Antibody Fv variants against a SiaC family protein

The target was a SiaC family regulatory phosphoprotein domain-containing protein from Bacteroidota.

Target sequence: MSMKSLIIDSTANSPKILFDPDTSSFEISGESRPENASVFYKPVMDWIKELETFFTEQDMPVNSPFIFKFRFEYFNSTSAKFILDFCKKLGRLHSLGHPIVVHWHYEEDDEDMLEVGQEMSRMSKFPFELVREAVG

Starting Fv, numbered sequentially along each chain: VH: QVQLVQSGAEVKKPGASVKVSCKASGYISSDKSMHWVRQAPGQGLEWMGRIGQKPSYLKYAPRLQDRVTMTRDTSTSTVYMELSSLRSEDTAVYYCARFGYPQFGGTDYWGQGTTVTVSS VL: DVVMTQSPLSLPVTLGQPASISCKSSQSLLNKKNDQLLNWFQQRPGQSPRRLIYEASNRASGVPDRFSGSGSGTDFTLKISRVEAEDVGVYYCMQSVQFPYTFGQGTRLEIK

All structures and changes in binding were predicted by computation, and none was measured.

Step 1. The edits were VH serine 33 to phenylalanine and VH tyrosine 57 to phenylalanine. The serine had hydrogen-bonded to target Glu115, while the tyrosine had bonded to the target Glu108 backbone and rested against Asp109, Glu111 and Leu114. The variant was predicted to bind much more weakly than the start, which remained the baseline. It could not be placed reliably on the target. Removing two hydroxyls from beside an acidic surface may have been costly.

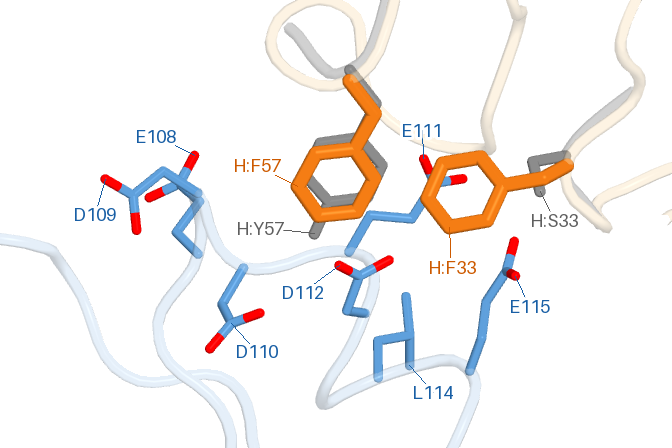
VH serine 33 and tyrosine 57 to phenylalanine, overlaid on the earlier pose near target Glu108, Glu111 and Glu115, with old side chains gray, new ones orange and target residues blue. Each close-up shows one of several predicted models, with close polar atoms joined by dashes; a bond that most other predictions lack is treated as absent in the text.

Step 2. VH tyrosine 27 to arginine was paired with VL lysine 33 to leucine. The old residues had touched target Arg122 and Tyr74, respectively. The pair was predicted to be very harmful and was dropped. The modelled complex was too uncertain to assign contacts, though charge repulsion from target Arg122 was one possible cause.

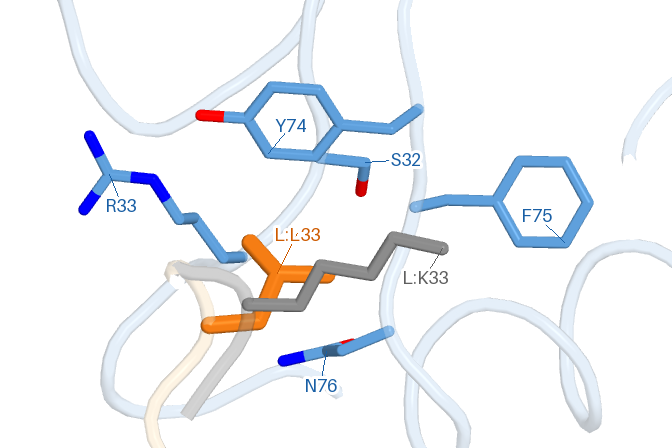
VL lysine 33 to leucine, overlaid on the earlier pose near target Arg33 and Tyr74.

Step 3. This step changed VH glycine 52 to asparagine and VH glutamine 53 to isoleucine. The glycine had grazed target Glu111, and the glutamine had hydrogen-bonded to target Glu111, Glu115 and Gln118. Predicted binding fell sharply, so the baseline stood. No dependable binding geometry emerged, perhaps partly because isoleucine cannot make side-chain hydrogen bonds.

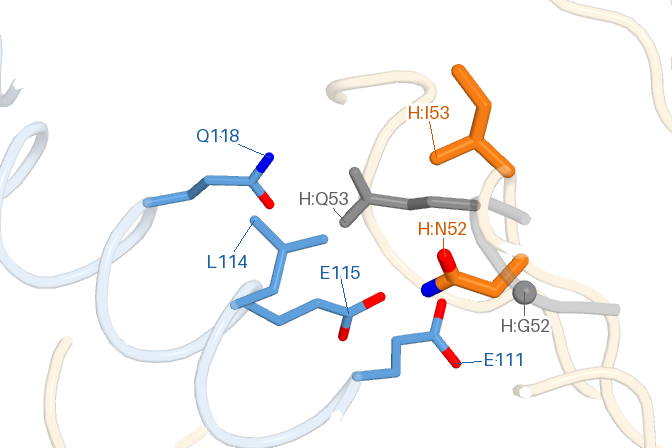
VH glycine 52 to asparagine and glutamine 53 to isoleucine, overlaid on the earlier pose near target Glu111, Glu115 and Gln118.

Step 4. The edits were VH lysine 54 to aspartate and VH tyrosine 101 to proline. The lysine had sat near the like charge of target Arg132, and the tyrosine had contacted target Val116 and hydrogen-bonded to Glu115. The variant was predicted to bind much more tightly and became the baseline. VH Asp54 formed a salt bridge with target Arg132, and VH Pro101 lay against target Val116. VH Arg98 gained a bridge to target Glu115 and VH Gln103 a bond to the target Phe75 backbone, although VH Lys32 lost its bridge to target Glu119. Turning repulsion into attraction, reseating CDR-H3, or both could explain the gain.

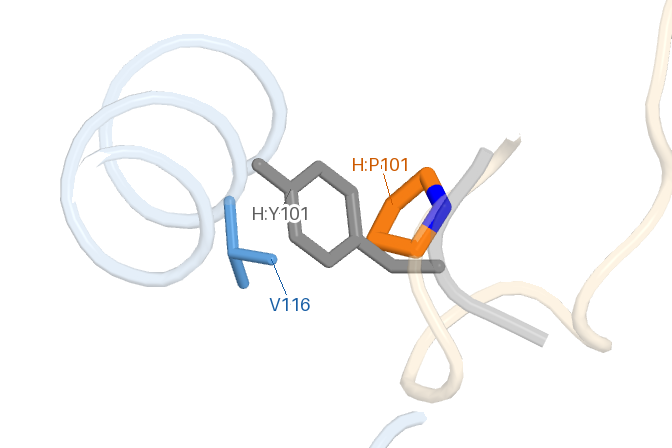
VH tyrosine 101 to proline beside target Val116, with the old binder overlaid on the new pose.

Step 5. VH proline 102 to phenylalanine came with VH glutamine 103 to tryptophan. The proline had brushed target Ser77, while the glutamine had touched target Phe75 and Val116 and bonded to the Phe75 backbone. The edits were predicted to be strongly harmful and were discarded. Both rings found hydrophobic contacts, including target Met113 for phenylalanine and Met120 for tryptophan. However, the backbone bond vanished and VH Phe104 left target Val116 and Met120, suggesting that the added bulk displaced a useful neighbor.

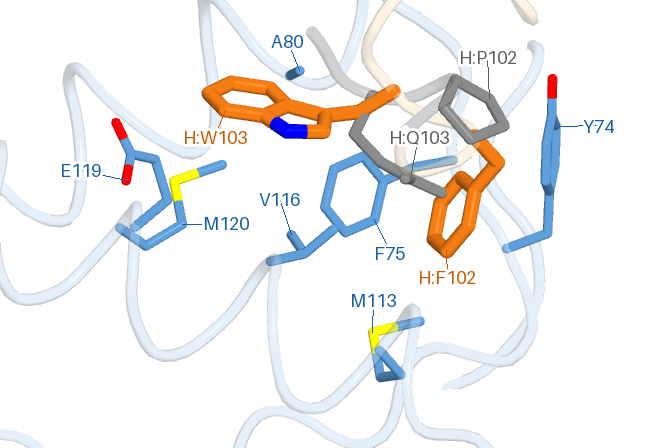
VH proline 102 to phenylalanine and glutamine 103 to tryptophan, with target Phe75, Met113, Val116 and Met120.

Step 6. This step changed VH leucine 58 to aspartate and VL aspartate 35 to valine. The leucine had made no lasting target contact, whereas the VL aspartate had formed a salt bridge with target Arg33 and touched Tyr74. The pair was predicted to be helpful and was carried forward. VL Val35 kept the tyrosine contact without the bridge, and VH Asp58 found no stable partner. These contacts did not explain the gain.

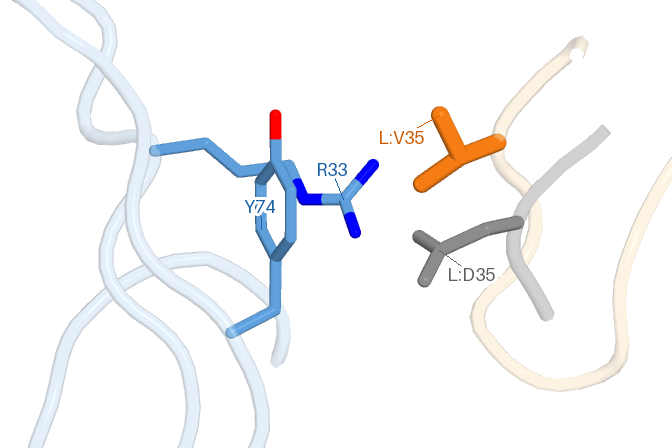
VL aspartate 35 to valine, with target Arg33 and Tyr74.

Step 7. The edits were VH glycine 52 to aspartate and VH tyrosine 57 to threonine. The glycine had skimmed target Glu111, and the tyrosine had engaged target Glu108, Asp109 and Glu111. Predicted binding was about the same, and the baseline was kept. VH Asp52 sat near the like charge of target Glu111, while VH Thr57 made only glancing contacts. VH Arg50 and Arg98 lost their salt bridges, but new contacts from VH Ser33, Pro101 and Pro102 may have compensated.

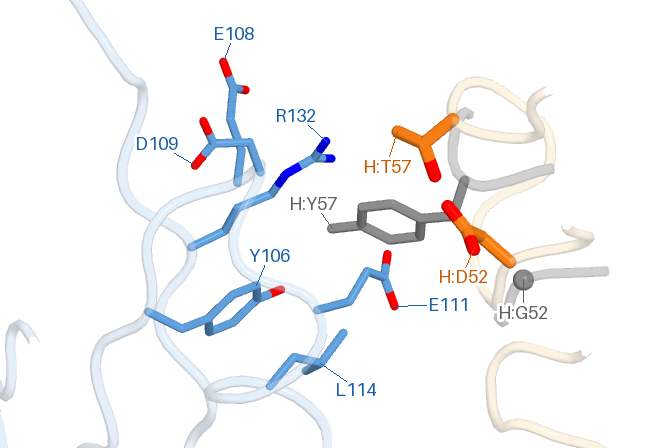
VH glycine 52 to aspartate and tyrosine 57 to threonine, with target Glu108, Glu111 and Arg132.

Step 8. VH isoleucine 28 to leucine accompanied VH glutamine 103 to leucine. Only the glutamine had made persistent contacts, with target Phe75 and Val116. The variant was predicted to bind more weakly and was set aside. VH Leu28 stayed out of contact, and VH Leu103 touched target Phe75, Asn76 and Val116. The likely costs were the lost bond to the target Phe75 backbone and the lost VH Arg98 salt bridge.

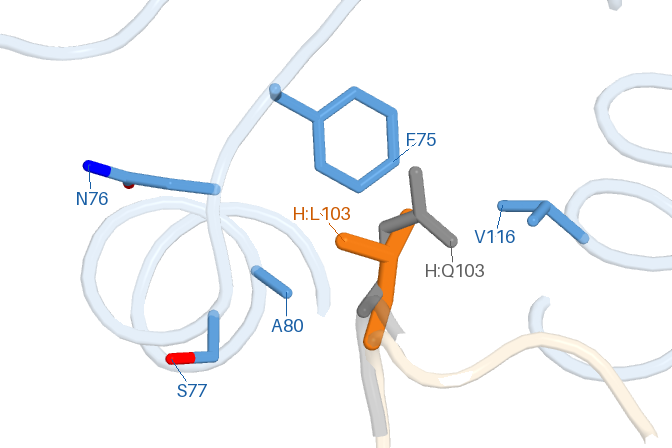
VH glutamine 103 to leucine, with target Phe75, Asn76 and Val116.

Step 9. This step changed VH serine 33 to threonine and VH phenylalanine 104 to tyrosine. The serine had bonded to target Glu115, and the phenylalanine had covered target Ala80, Val116, Glu119, Met120 and Met123. The pair was predicted to be harmless but offered no gain and was not kept. VH Thr33 bonded to target Glu111 instead. VH Tyr104 hydrogen-bonded to the target Val116 backbone and retained much of the ring's packing, which probably made it tolerable.

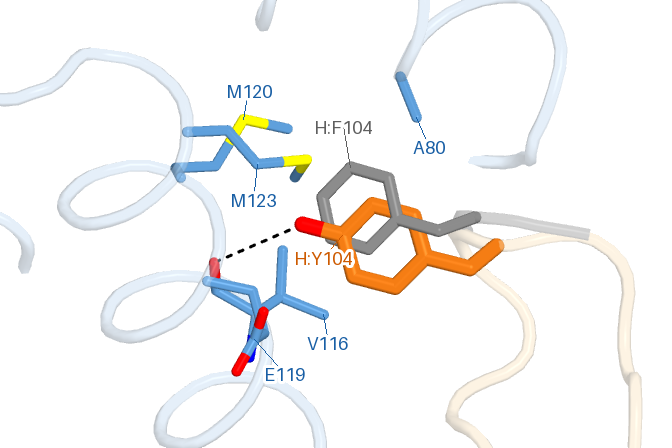
VH phenylalanine 104 to tyrosine, with target Val116, Glu119 and Met123.

Step 10. VH glycine 100 to leucine was combined with VH glutamine 103 to leucine. The glycine had lacked a regular partner, and the glutamine had held target Phe75 and Val116. The edits were predicted to be harmful, leaving the baseline unchanged. VH Leu100 gained no lasting contact, and VH Leu103 touched target Phe75, Ala80 and Val116. As in step 8, nonpolar packing may have been a poor substitute for the backbone hydrogen bond.

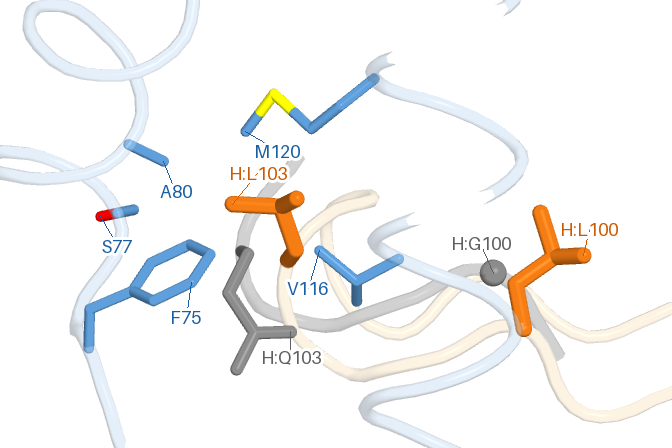
VH glycine 100 and glutamine 103 to leucine, with target Phe75, Ala80 and Val116.

Step 11. The edits were VH glutamine 103 to methionine and VH phenylalanine 104 to arginine. Together, the old residues had covered the target patch around Phe75, Val116, Met120 and Met123. Much weaker binding was predicted, and neither edit was retained. VH Met103 reached target Ala80, Val116 and Met120, while VH Arg104 bridged to target Glu119 but approached Arg122. A salt bridge beside a like charge probably could not repay the lost aromatic packing.

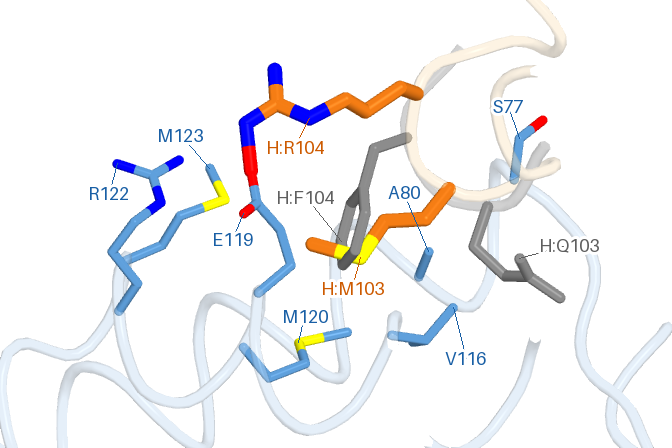
VH glutamine 103 to methionine and phenylalanine 104 to arginine, with target Val116, Glu119, Met120 and Arg122.

Step 12. This step changed VH serine 33 to arginine and VH tyrosine 57 to arginine. The serine had bonded to target Glu115, and the tyrosine had contacted target Glu108, Asp109 and Glu111. Predicted to bind more tightly, the variant became the baseline. VH Arg33 formed salt bridges with target Glu111, Asp112 and Glu115. VH Arg57 preserved the bond to the target Glu108 backbone and bridged to Glu111. Long, positive side chains apparently suited this acidic helix well enough to outweigh the hydrogen bonds lost by VH Gln53.

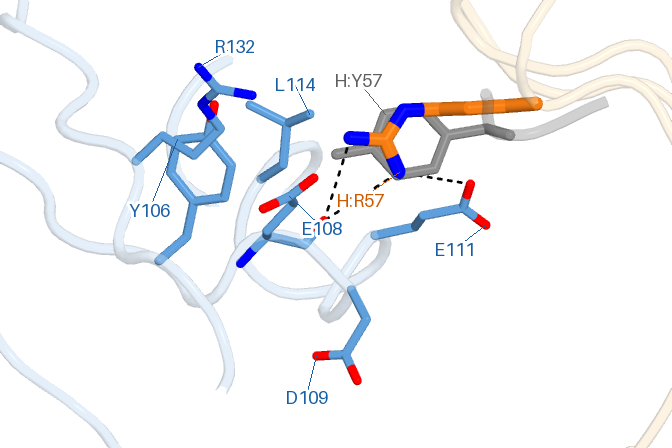
VH tyrosine 57 to arginine, with target Glu108, Asp109 and Glu111.

Step 13. VH phenylalanine 104 to isoleucine was paired with VL lysine 33 to isoleucine. The ring had rested on target Val116, Glu119, Met120 and Met123. In this baseline, the lysine had bridged to target Glu107 and Asp110 and bonded to the Glu73 backbone. The pair was predicted to be very harmful and was dropped. VH Ile104 reached neither methionine, and VL Ile33 contacted target Arg33 and Tyr74 in place of the acidic residues. Either loss could have mattered.

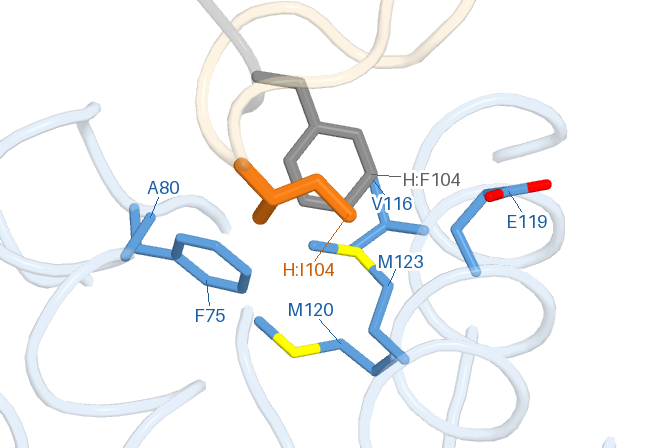
VH phenylalanine 104 to isoleucine, with target Val116, Met120 and Met123.

Step 14. The edits were VH arginine 33 to serine and VH glutamine 103 to methionine. The arginine had bridged to target Glu111, Asp112 and Glu115, and the glutamine had touched target Phe75 and Val116. The variant was predicted to bind far more weakly, so the baseline held. VH Ser33 hydrogen-bonded to target Glu115, and VH Met103 added contacts with target Asp112 and Met113. These probably fell short of replacing the salt bridges lost from VH positions 33 and 50.

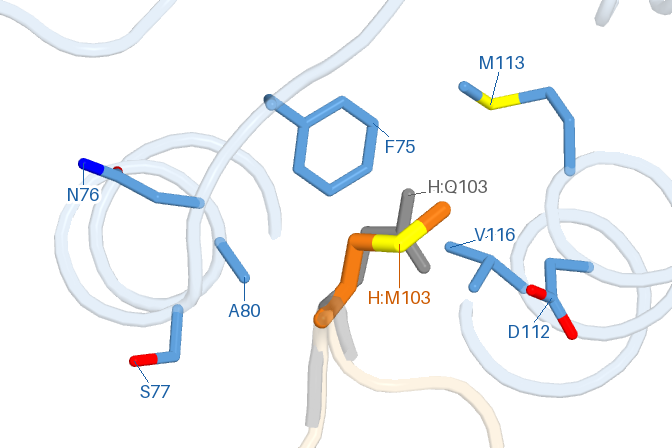
VH glutamine 103 to methionine, with target Phe75, Asp112, Met113 and Val116.

Step 15. VH arginine 33 to serine came with VL valine 35 to aspartate. The arginine had engaged the acidic helix, while the valine had only brushed target Arg33 and Tyr74. The combination was predicted to be strongly harmful and was discarded. VL Asp35 regained its bridge to target Arg33, but VH Ser33 scarcely reached target Glu111. Together with step 14, this suggested that VH Arg33 mattered, although neither step isolated it.

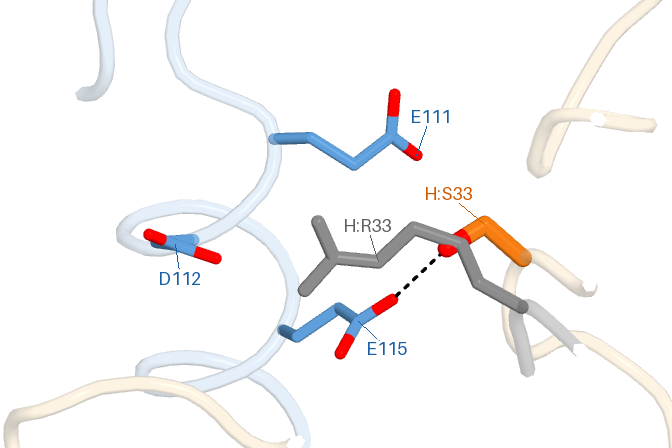
VH arginine 33 to serine, with target Glu111, Asp112 and Glu115.

Step 16. This step changed VH arginine 50 to lysine and VL glutamate 55 to tyrosine. The arginine had bridged to target Glu111, and the glutamate had touched and hydrogen-bonded to target Tyr74. The edits were predicted to be harmless, with no advantage, and the baseline stayed. VH Lys50 kept the bridge, and VL Tyr55 lay against target Tyr74 without the bond. Preserving the charge and the packing seemed sufficient.

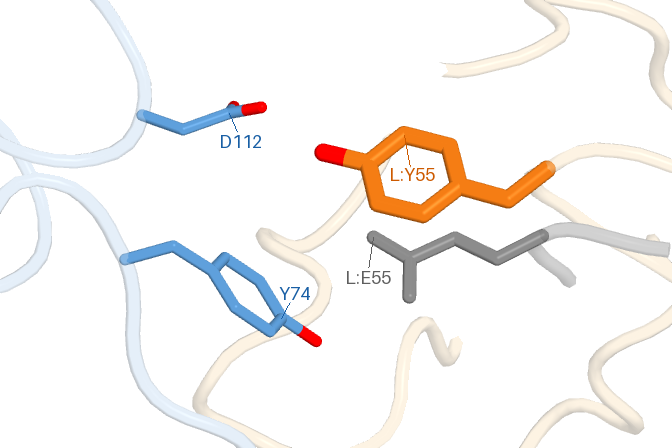
VL glutamate 55 to tyrosine, with target Tyr74 and Asp112.

The best design overall came from step 12. It had a confidently modelled interface and was predicted to bind much more tightly than the start. It carried VH Asp54 and Pro101 from step 4, VH Asp58 and VL Val35 from step 6, and VH Arg33 and Arg57 from step 12.

Final sequence: VH: QVQLVQSGAEVKKPGASVKVSCKASGYISSDKRMHWVRQAPGQGLEWMGRIGQDPSRDKYAPRLQDRVTMTRDTSTSTVYMELSSLRSEDTAVYYCARFGPPQFGGTDYWGQGTTVTVSS VL: DVVMTQSPLSLPVTLGQPASISCKSSQSLLNKKNVQLLNWFQQRPGQSPRRLIYEASNRASGVPDRFSGSGSGTDFTLKISRVEAEDVGVYYCMQSVQFPYTFGQGTRLEIK

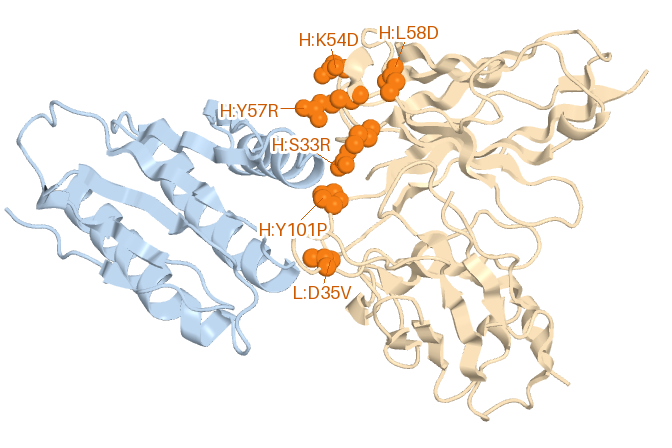
The whole final complex, with the target pale blue, the binder pale orange and side chains that differ from the start as orange spheres.

Because the edits came in pairs, preferences at single positions remained inferences. The predictions favored positive side chains facing the target's acidic stretch from Glu107 to Glu119, supplied by VH Lys32, Arg33, Arg50, Arg57 and Arg98 and by VL Lys32 and Lys33. Lysine also served at VH 50. Near target Arg132, they favored the design with aspartate at VH 54.

On the hydrophobic patch formed by target Phe75, Val116, Met120 and Met123, the predictions favored compact prolines at VH 101 and 102, glutamine at VH 103, and phenylalanine or tyrosine at VH 104. They argued against hydrophobic replacements for VH Gln103 or VL Lys33, losing the ring at VH 104, shortening VH Arg33 to serine, and placing positive charge beside target Arg122 or Arg132.